Student: The target is a rhodanese domain-containing protein from unclassified Desulfobacteraceae, with this sequence: MFNYPMVINSAWQKIKVKKIAPKDLANLIHNETVFILDVRPLNFKKNTSFIKNSVLCPLVFLRNRYGEIPKAQRIVITDWAMKQSPAAAKFLIAKGYPVVGVLKGGIERWESEKRPLEVRKPLTKLTPLSFHNQDTAHRRAPLP

The starting nanobody, numbered sequentially along its chain, is: EVQLVESGGGLVQAGGSLRLSCVASGIKIKKHTTAWYRQPPGNERDWVATIWGQSTTEADSVKGRFTVSRDNAKNTLYLQMNSLEPEDTATYYCWDNNETIWGQGTLVTVSS

Predicted complex (target, then binder):
Amino acid sequence: MFNYPMVINSAWQKIKVKKIAPKDLANLIHNETVFILDVRPLNFKKNTSFIKNSVLCPLVFLRNRYGEIPKAQRIVITDWAMKQSPAAAKFLIAKGYPVVGVLKGGIERWESEKRPLEVRKPLTKLTPLSFHNQDTAHRRAPLP
Amino acid sequence: EVQLVESGGGLVQAGGSLRLSCVASGIKIKKHTTAWYRQPPGNERDWVATIWGQSTTEADSVKGRFTVSRDNAKNTLYLQMNSLEPEDTATYYCWDNNETIWGQGTLVTVSS
């Protein structure tokens, strides 16, 4: 299964993006709030394992949906093997999002290092990009 | 120790201009991606403008009025703000994307 490459202009290609090792992402998750964006496609067969609290926005939809991402939070971007996440990061940085990095080696490396993954049923629909609980009086509202 | 220190904030009348500075120490920002954000009173931090190399991007709300630039010899990021409106009232922060750090902020108040 092949995710479409994100086409970014040549000026944005010069934006440097940190590559965060799985150990360092695990430490970030423990020590601070980060927004973890997962850009794997909906039809990716390994899409049922995911990093806890990560939010799926397939790369193909990111140009139309990035405005839903919380602007105040630091962002880490993941995909399966780090093939698409650097371009997604450069796009978001150019759009004014504070991206701290991409997961080095992707979820594939995270899994190979035996780091925690949660399991879900295959997703057939897009979900909100900001956290929004139906009992929400005590939780942050989605960004407009 | 890497630090970003903003200055140049203050009270200005609507229609006026103001220039903010962000002096970096402990790093050279010449090859970095750096940005301005702002936090209006009672609201979330919002993006203003980003510069890397000779390229810039600006939020639609400030395009044509605000200009981000830098002086590599002084290791300083600038925000030139023209045609200020009361809605531009906020604490302005600089951000270095390569070091993933914020400055402390400088307050801009635009009176009508």

Tutor: All structures and outcomes here come from computed predictions, and none reflects a measured affinity.

Student: What does N98W in the binder's CDR3 do?

Tutor: It gives a predicted gain and becomes the running best. The asparagine only grazes the target's loop residues K16 and K18. Tryptophan packs against both, and its backbone forms a hydrogen bond to K18. Lysine has a long hydrocarbon stem beneath its charged tip, so a broad ring probably finds more to lie against than a small amide does. The gain comes even though the binder's W102 loses its contact with target P98.

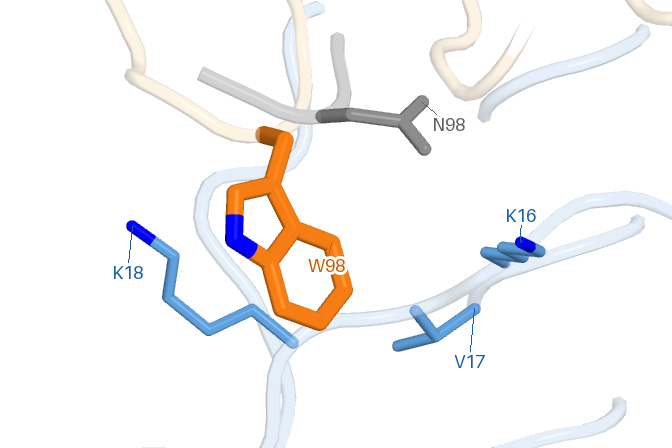
N98W is shown beside target K16, V17 and K18, with the old side chain in gray, the new one in orange and the target's residues in blue. Dashes in these pictures mark polar contacts in a single prediction; some don't hold up in repeat predictions, and the text doesn't count them.

Student: With W98 in place, what about T57A in CDR2?

Tutor: That variant is predicted to bind worse, so T57 stays. Threonine hydrogen-bonds to the backbone of A94, in a target helix, whereas alanine hardly reaches that residue. The substitution removes both a hydroxyl and a branched shape, and this comparison cannot say which matters more.

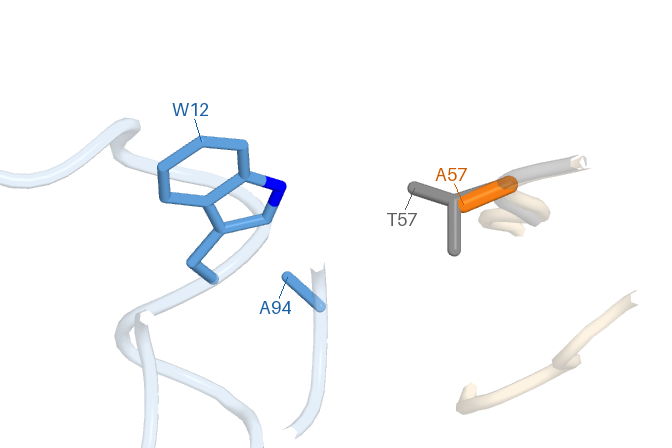
T57A is shown with target W12 and A94.

Student: And W52Y, also in CDR2?

Tutor: The predicted loss is large. The binder's W52 lies against target A11, W12, K14 and I15 and donates a hydrogen bond to the backbone of A11. With tyrosine, the binder has no reliable placement on the target, so there are no new contacts to compare. One possibility is that the hydroxyl at the ring's tip fits poorly in this largely nonpolar patch.

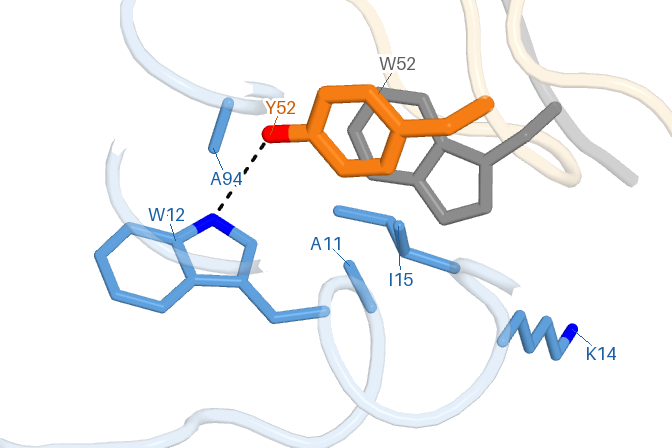
W52Y is shown among target A11, W12, K14, I15 and A94.

Student: How does T33P in CDR1 fare?

Tutor: Its predicted effect is strongly negative, and the complex cannot be modelled with confidence. T33 makes only glancing contact with target I15, K16 and I93, so lost contacts explain little. Proline restricts the backbone and lacks an amide hydrogen, which could disturb the binder's own structure here.

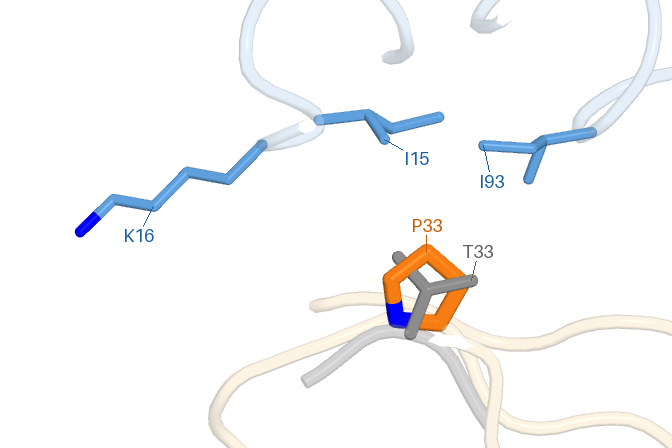
T33P is shown near target I15, K16 and I93.

Student: What about T33I at the same position?

Tutor: This is also a large predicted loss, again without a dependable pose. Isoleucine keeps threonine's branching and might seem a match for target I15 and I93, but it is bulkier and has no hydroxyl. The position may need threonine's small size or its polarity, though the contacts don't settle that.

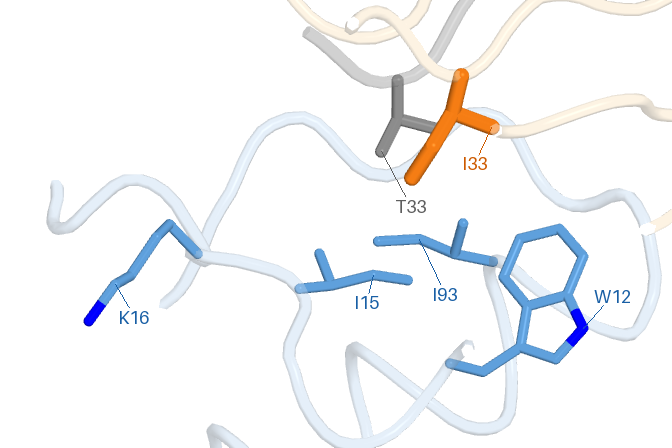
T33I is shown with target W12, I15, K16 and I93.

Student: What happens with T100A in CDR3?

Tutor: The variant is predicted to bind better, and the running best now carries N98W/T100A. Threonine packs against the target's V100. Alanine keeps that contact, and its backbone hydrogen-bonds to target R74. Elsewhere, the binder's W95 picks up R74 and its W102 regains target P98. A smaller side chain plausibly lets this part of the loop settle more comfortably against the target.

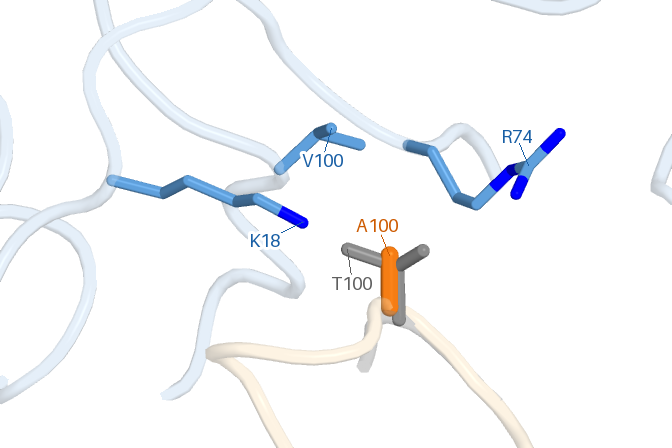
T100A is shown with target K18, R74 and V100.

Student: How does T33I do on this new background?

Tutor: It brings a predicted loss, and T33 is retained. This time there is a pose to inspect. Threonine rests against target I93, and isoleucine reaches I15 as well. However, the binder's T57 gives up its hydrogen bond to target A94 while gaining contact with W12, and the binder's W98 loses target K16. The added bulk seems to shift the interface, so a new local contact comes at a cost elsewhere.

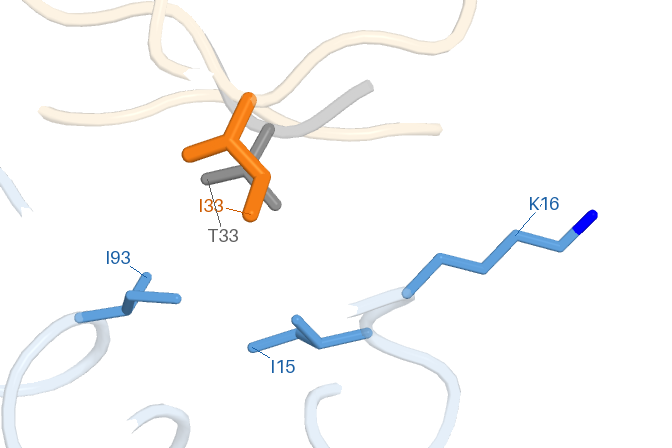
T33I is shown alongside target I15, K16 and I93.

Student: What does T57V do?

Tutor: The prediction is essentially unchanged, and the running best keeps threonine. Valine has nearly the same shape but cannot form the hydrogen bond to target A94, which it only brushes. Since valine is tolerated and alanine is not, a compact, branched side chain may matter more than the bond itself.

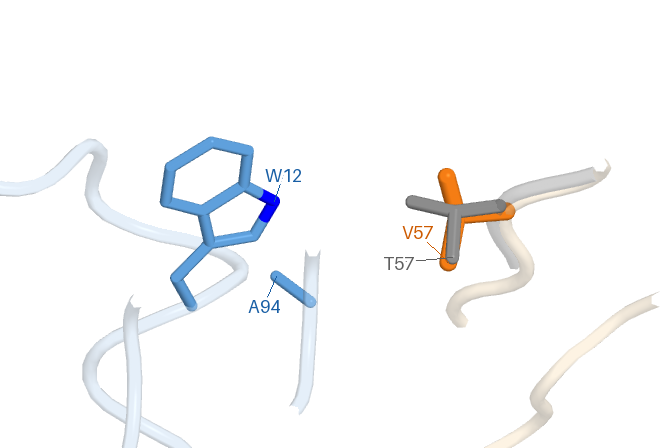
T57V is shown with target W12 and A94.

Student: And T57N?

Tutor: The predicted effect is negative, although asparagine hydrogen-bonds to the backbone of target A94 just as threonine does. That contact therefore doesn't explain the difference. Asparagine branches farther from the backbone, so the result fits the idea that shape counts here.

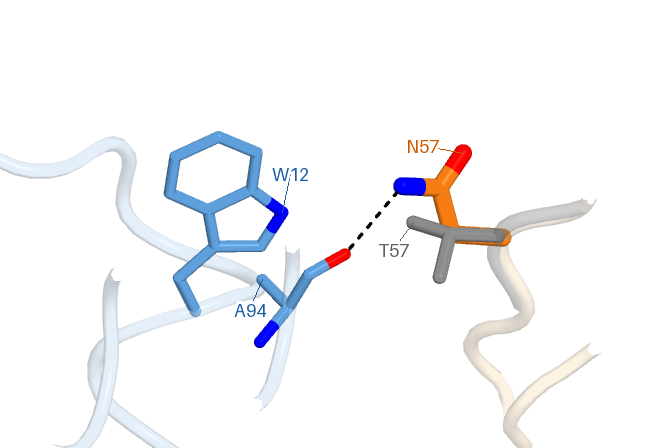
T57N is shown next to target W12 and A94.

Student: What about a longer side chain, with T57M?

Tutor: Methionine is predicted to bind worse, so T57 remains. It trades the hydrogen bond for packing against target W12 and A94, and the extra reach does not pay. Threonine and valine both branch right next to the backbone, which favors an extended strand. They may be supporting the binder's local structure better than the other residues do.

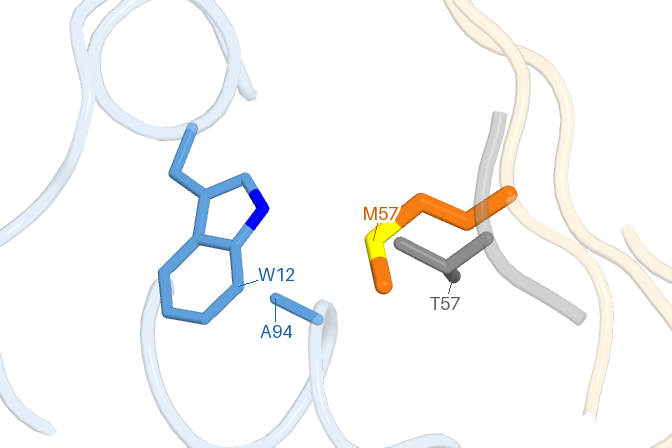
T57M is shown beside target W12 and A94.

Student: What comes of W95D in CDR3?

Tutor: A large predicted loss, with no trustworthy arrangement of the complex. The binder's W95 packs against target R74 and P98. Aspartate could in principle pair with the arginine, but it removes the broad ring that covers the proline and puts a charge in its place. Losing that nonpolar surface is a likely cause.

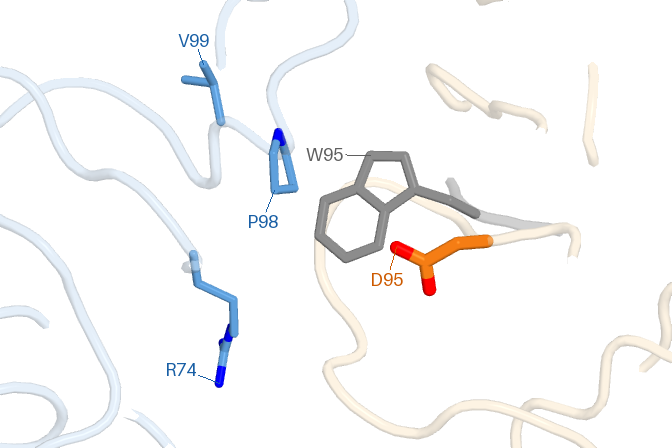
W95D is shown with target R74, P98 and V99.

Student: And T50P in CDR2?

Tutor: That variant is predicted to bind far worse, and its position on the target is uncertain. T50 has only a faint contact with target I93, which hardly accounts for the drop. This position normally lies in a strand of the nanobody fold, where proline could break backbone hydrogen bonding and misplace nearby contact residues.

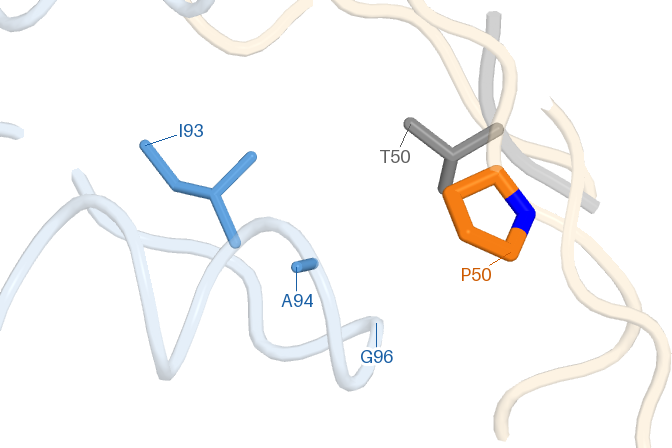
T50P is shown near target I93, A94 and G96.

Student: How does N97Q in CDR3 turn out?

Tutor: The predicted effect is positive, making N97Q/N98W/T100A the running best. Asparagine hydrogen-bonds to the backbone of target K16. Glutamine instead packs against target I93 and hydrogen-bonds to the backbone of V99 and V100. Its extra methylene appears to bring the same amide group within reach of a better set of partners. The binder's W95 loses its contact with target R74, but the balance is still favorable.

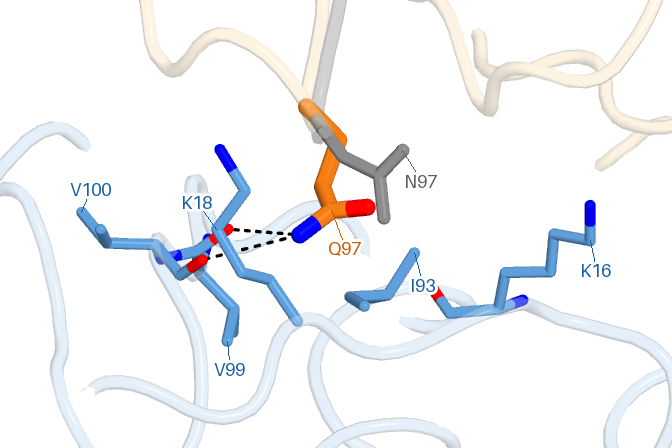
N97Q is shown among target K16, K18, I93, V99 and V100.

Student: What does W52F do?

Tutor: Its predicted effect is about neutral, so W52 stays. Phenylalanine keeps the packing against target A11, W12, K14 and I15 but lacks the hydrogen bond to A11. Around it, the binder's T50, S55 and T57 all gain contact with target W12. Meanwhile, binder W47 loses target K95, T57 loses its bond to target A94, and Q97 loses its bond to target V100.

These changes may roughly cancel. Tryptophan's hydrogen bond looks dispensable, which points toward the hydroxyl as tyrosine's problem, although that variant has an earlier background.

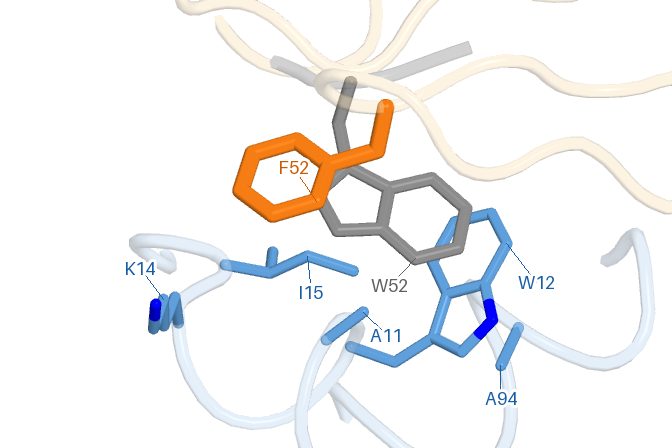
W52F is shown with target A11, W12, K14, I15 and A94.

Student: What about H32N in CDR1?

Tutor: It makes no appreciable predicted difference and is not carried forward. Neither histidine nor asparagine keeps a consistent contact with the target, so there is probably little at the interface for this substitution to alter.

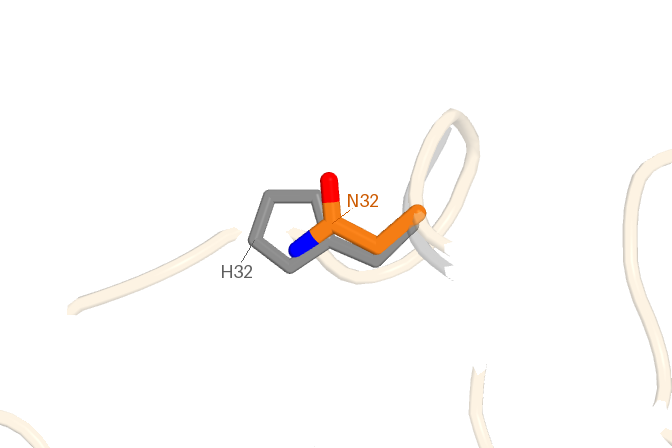
H32N is shown with no target residue close enough to be drawn.

Student: And T33E?

Tutor: The result is a large predicted loss, and no convincing pose emerges. T33 sits lightly against target I15 and I93. Glutamate would put a longer, charged side chain beside those hydrophobic residues, where it could be both crowded and poorly solvated. With proline and isoleucine also disfavored, the position seems to leave little freedom.

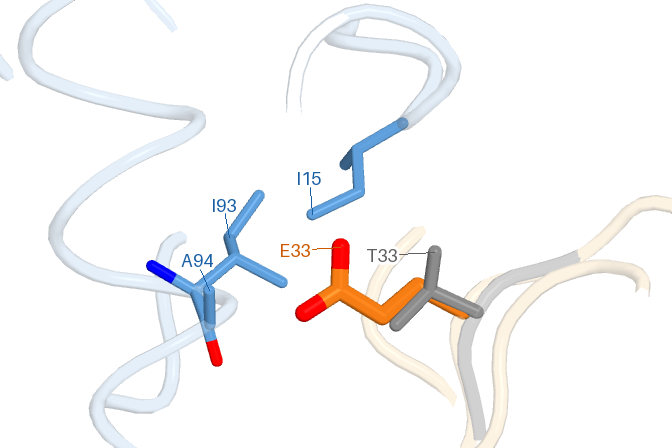
T33E is shown laid onto the earlier design's pose, with target I15, I93 and A94.

Student: Which design is best overall?

Tutor: The one carrying N97Q/N98W/T100A, all in CDR3. It is predicted to bind far better than the starting nanobody, and its interface is modelled with confidence.

Its sequence is: EVQLVESGGGLVQAGGSLRLSCVASGIKIKKHTTAWYRQPPGNERDWVATIWGQSTTEADSVKGRFTVSRDNAKNTLYLQMNSLEPEDTATYYCWDQWEAIWGQGTLVTVSS

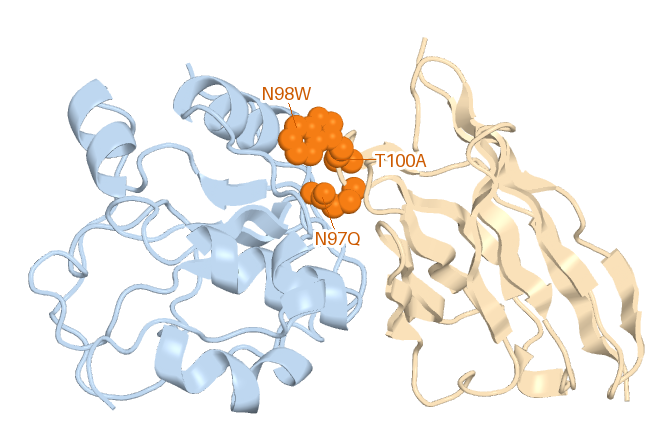
The whole final complex is shown with the target in pale blue, the binder in pale orange and the side chains that differ from the start as orange spheres.

Student: So what does this target want from a binder?

Tutor: The predictions favor aromatic packing combined with hydrogen bonds to the target's exposed backbone. In CDR3, that means a broad ring at 98 against target K16, V17 and K18, and glutamine at 97 to reach the backbone of target V99 and V100. They also favor a small residue at 100, with its backbone bonded to target R74, and tryptophan at 95 over target P98.

In CDR2, they favor tryptophan or phenylalanine at 52 against target A11, W12, K14 and I15, and threonine or valine at 57 beside target A94. The framework contributes too, with Y37 on target G96 and P98, W47 on K95 and G96, and W102 on P98, although no variant tests those binder positions.

The predictions disfavor tyrosine at 52, aspartate at 95, proline at 33 or 50, bulkier or charged residues at 33, and alanine, asparagine or methionine at 57. Binder positions 33 and 50 contribute little direct contact, yet the predictions favor keeping threonine at both.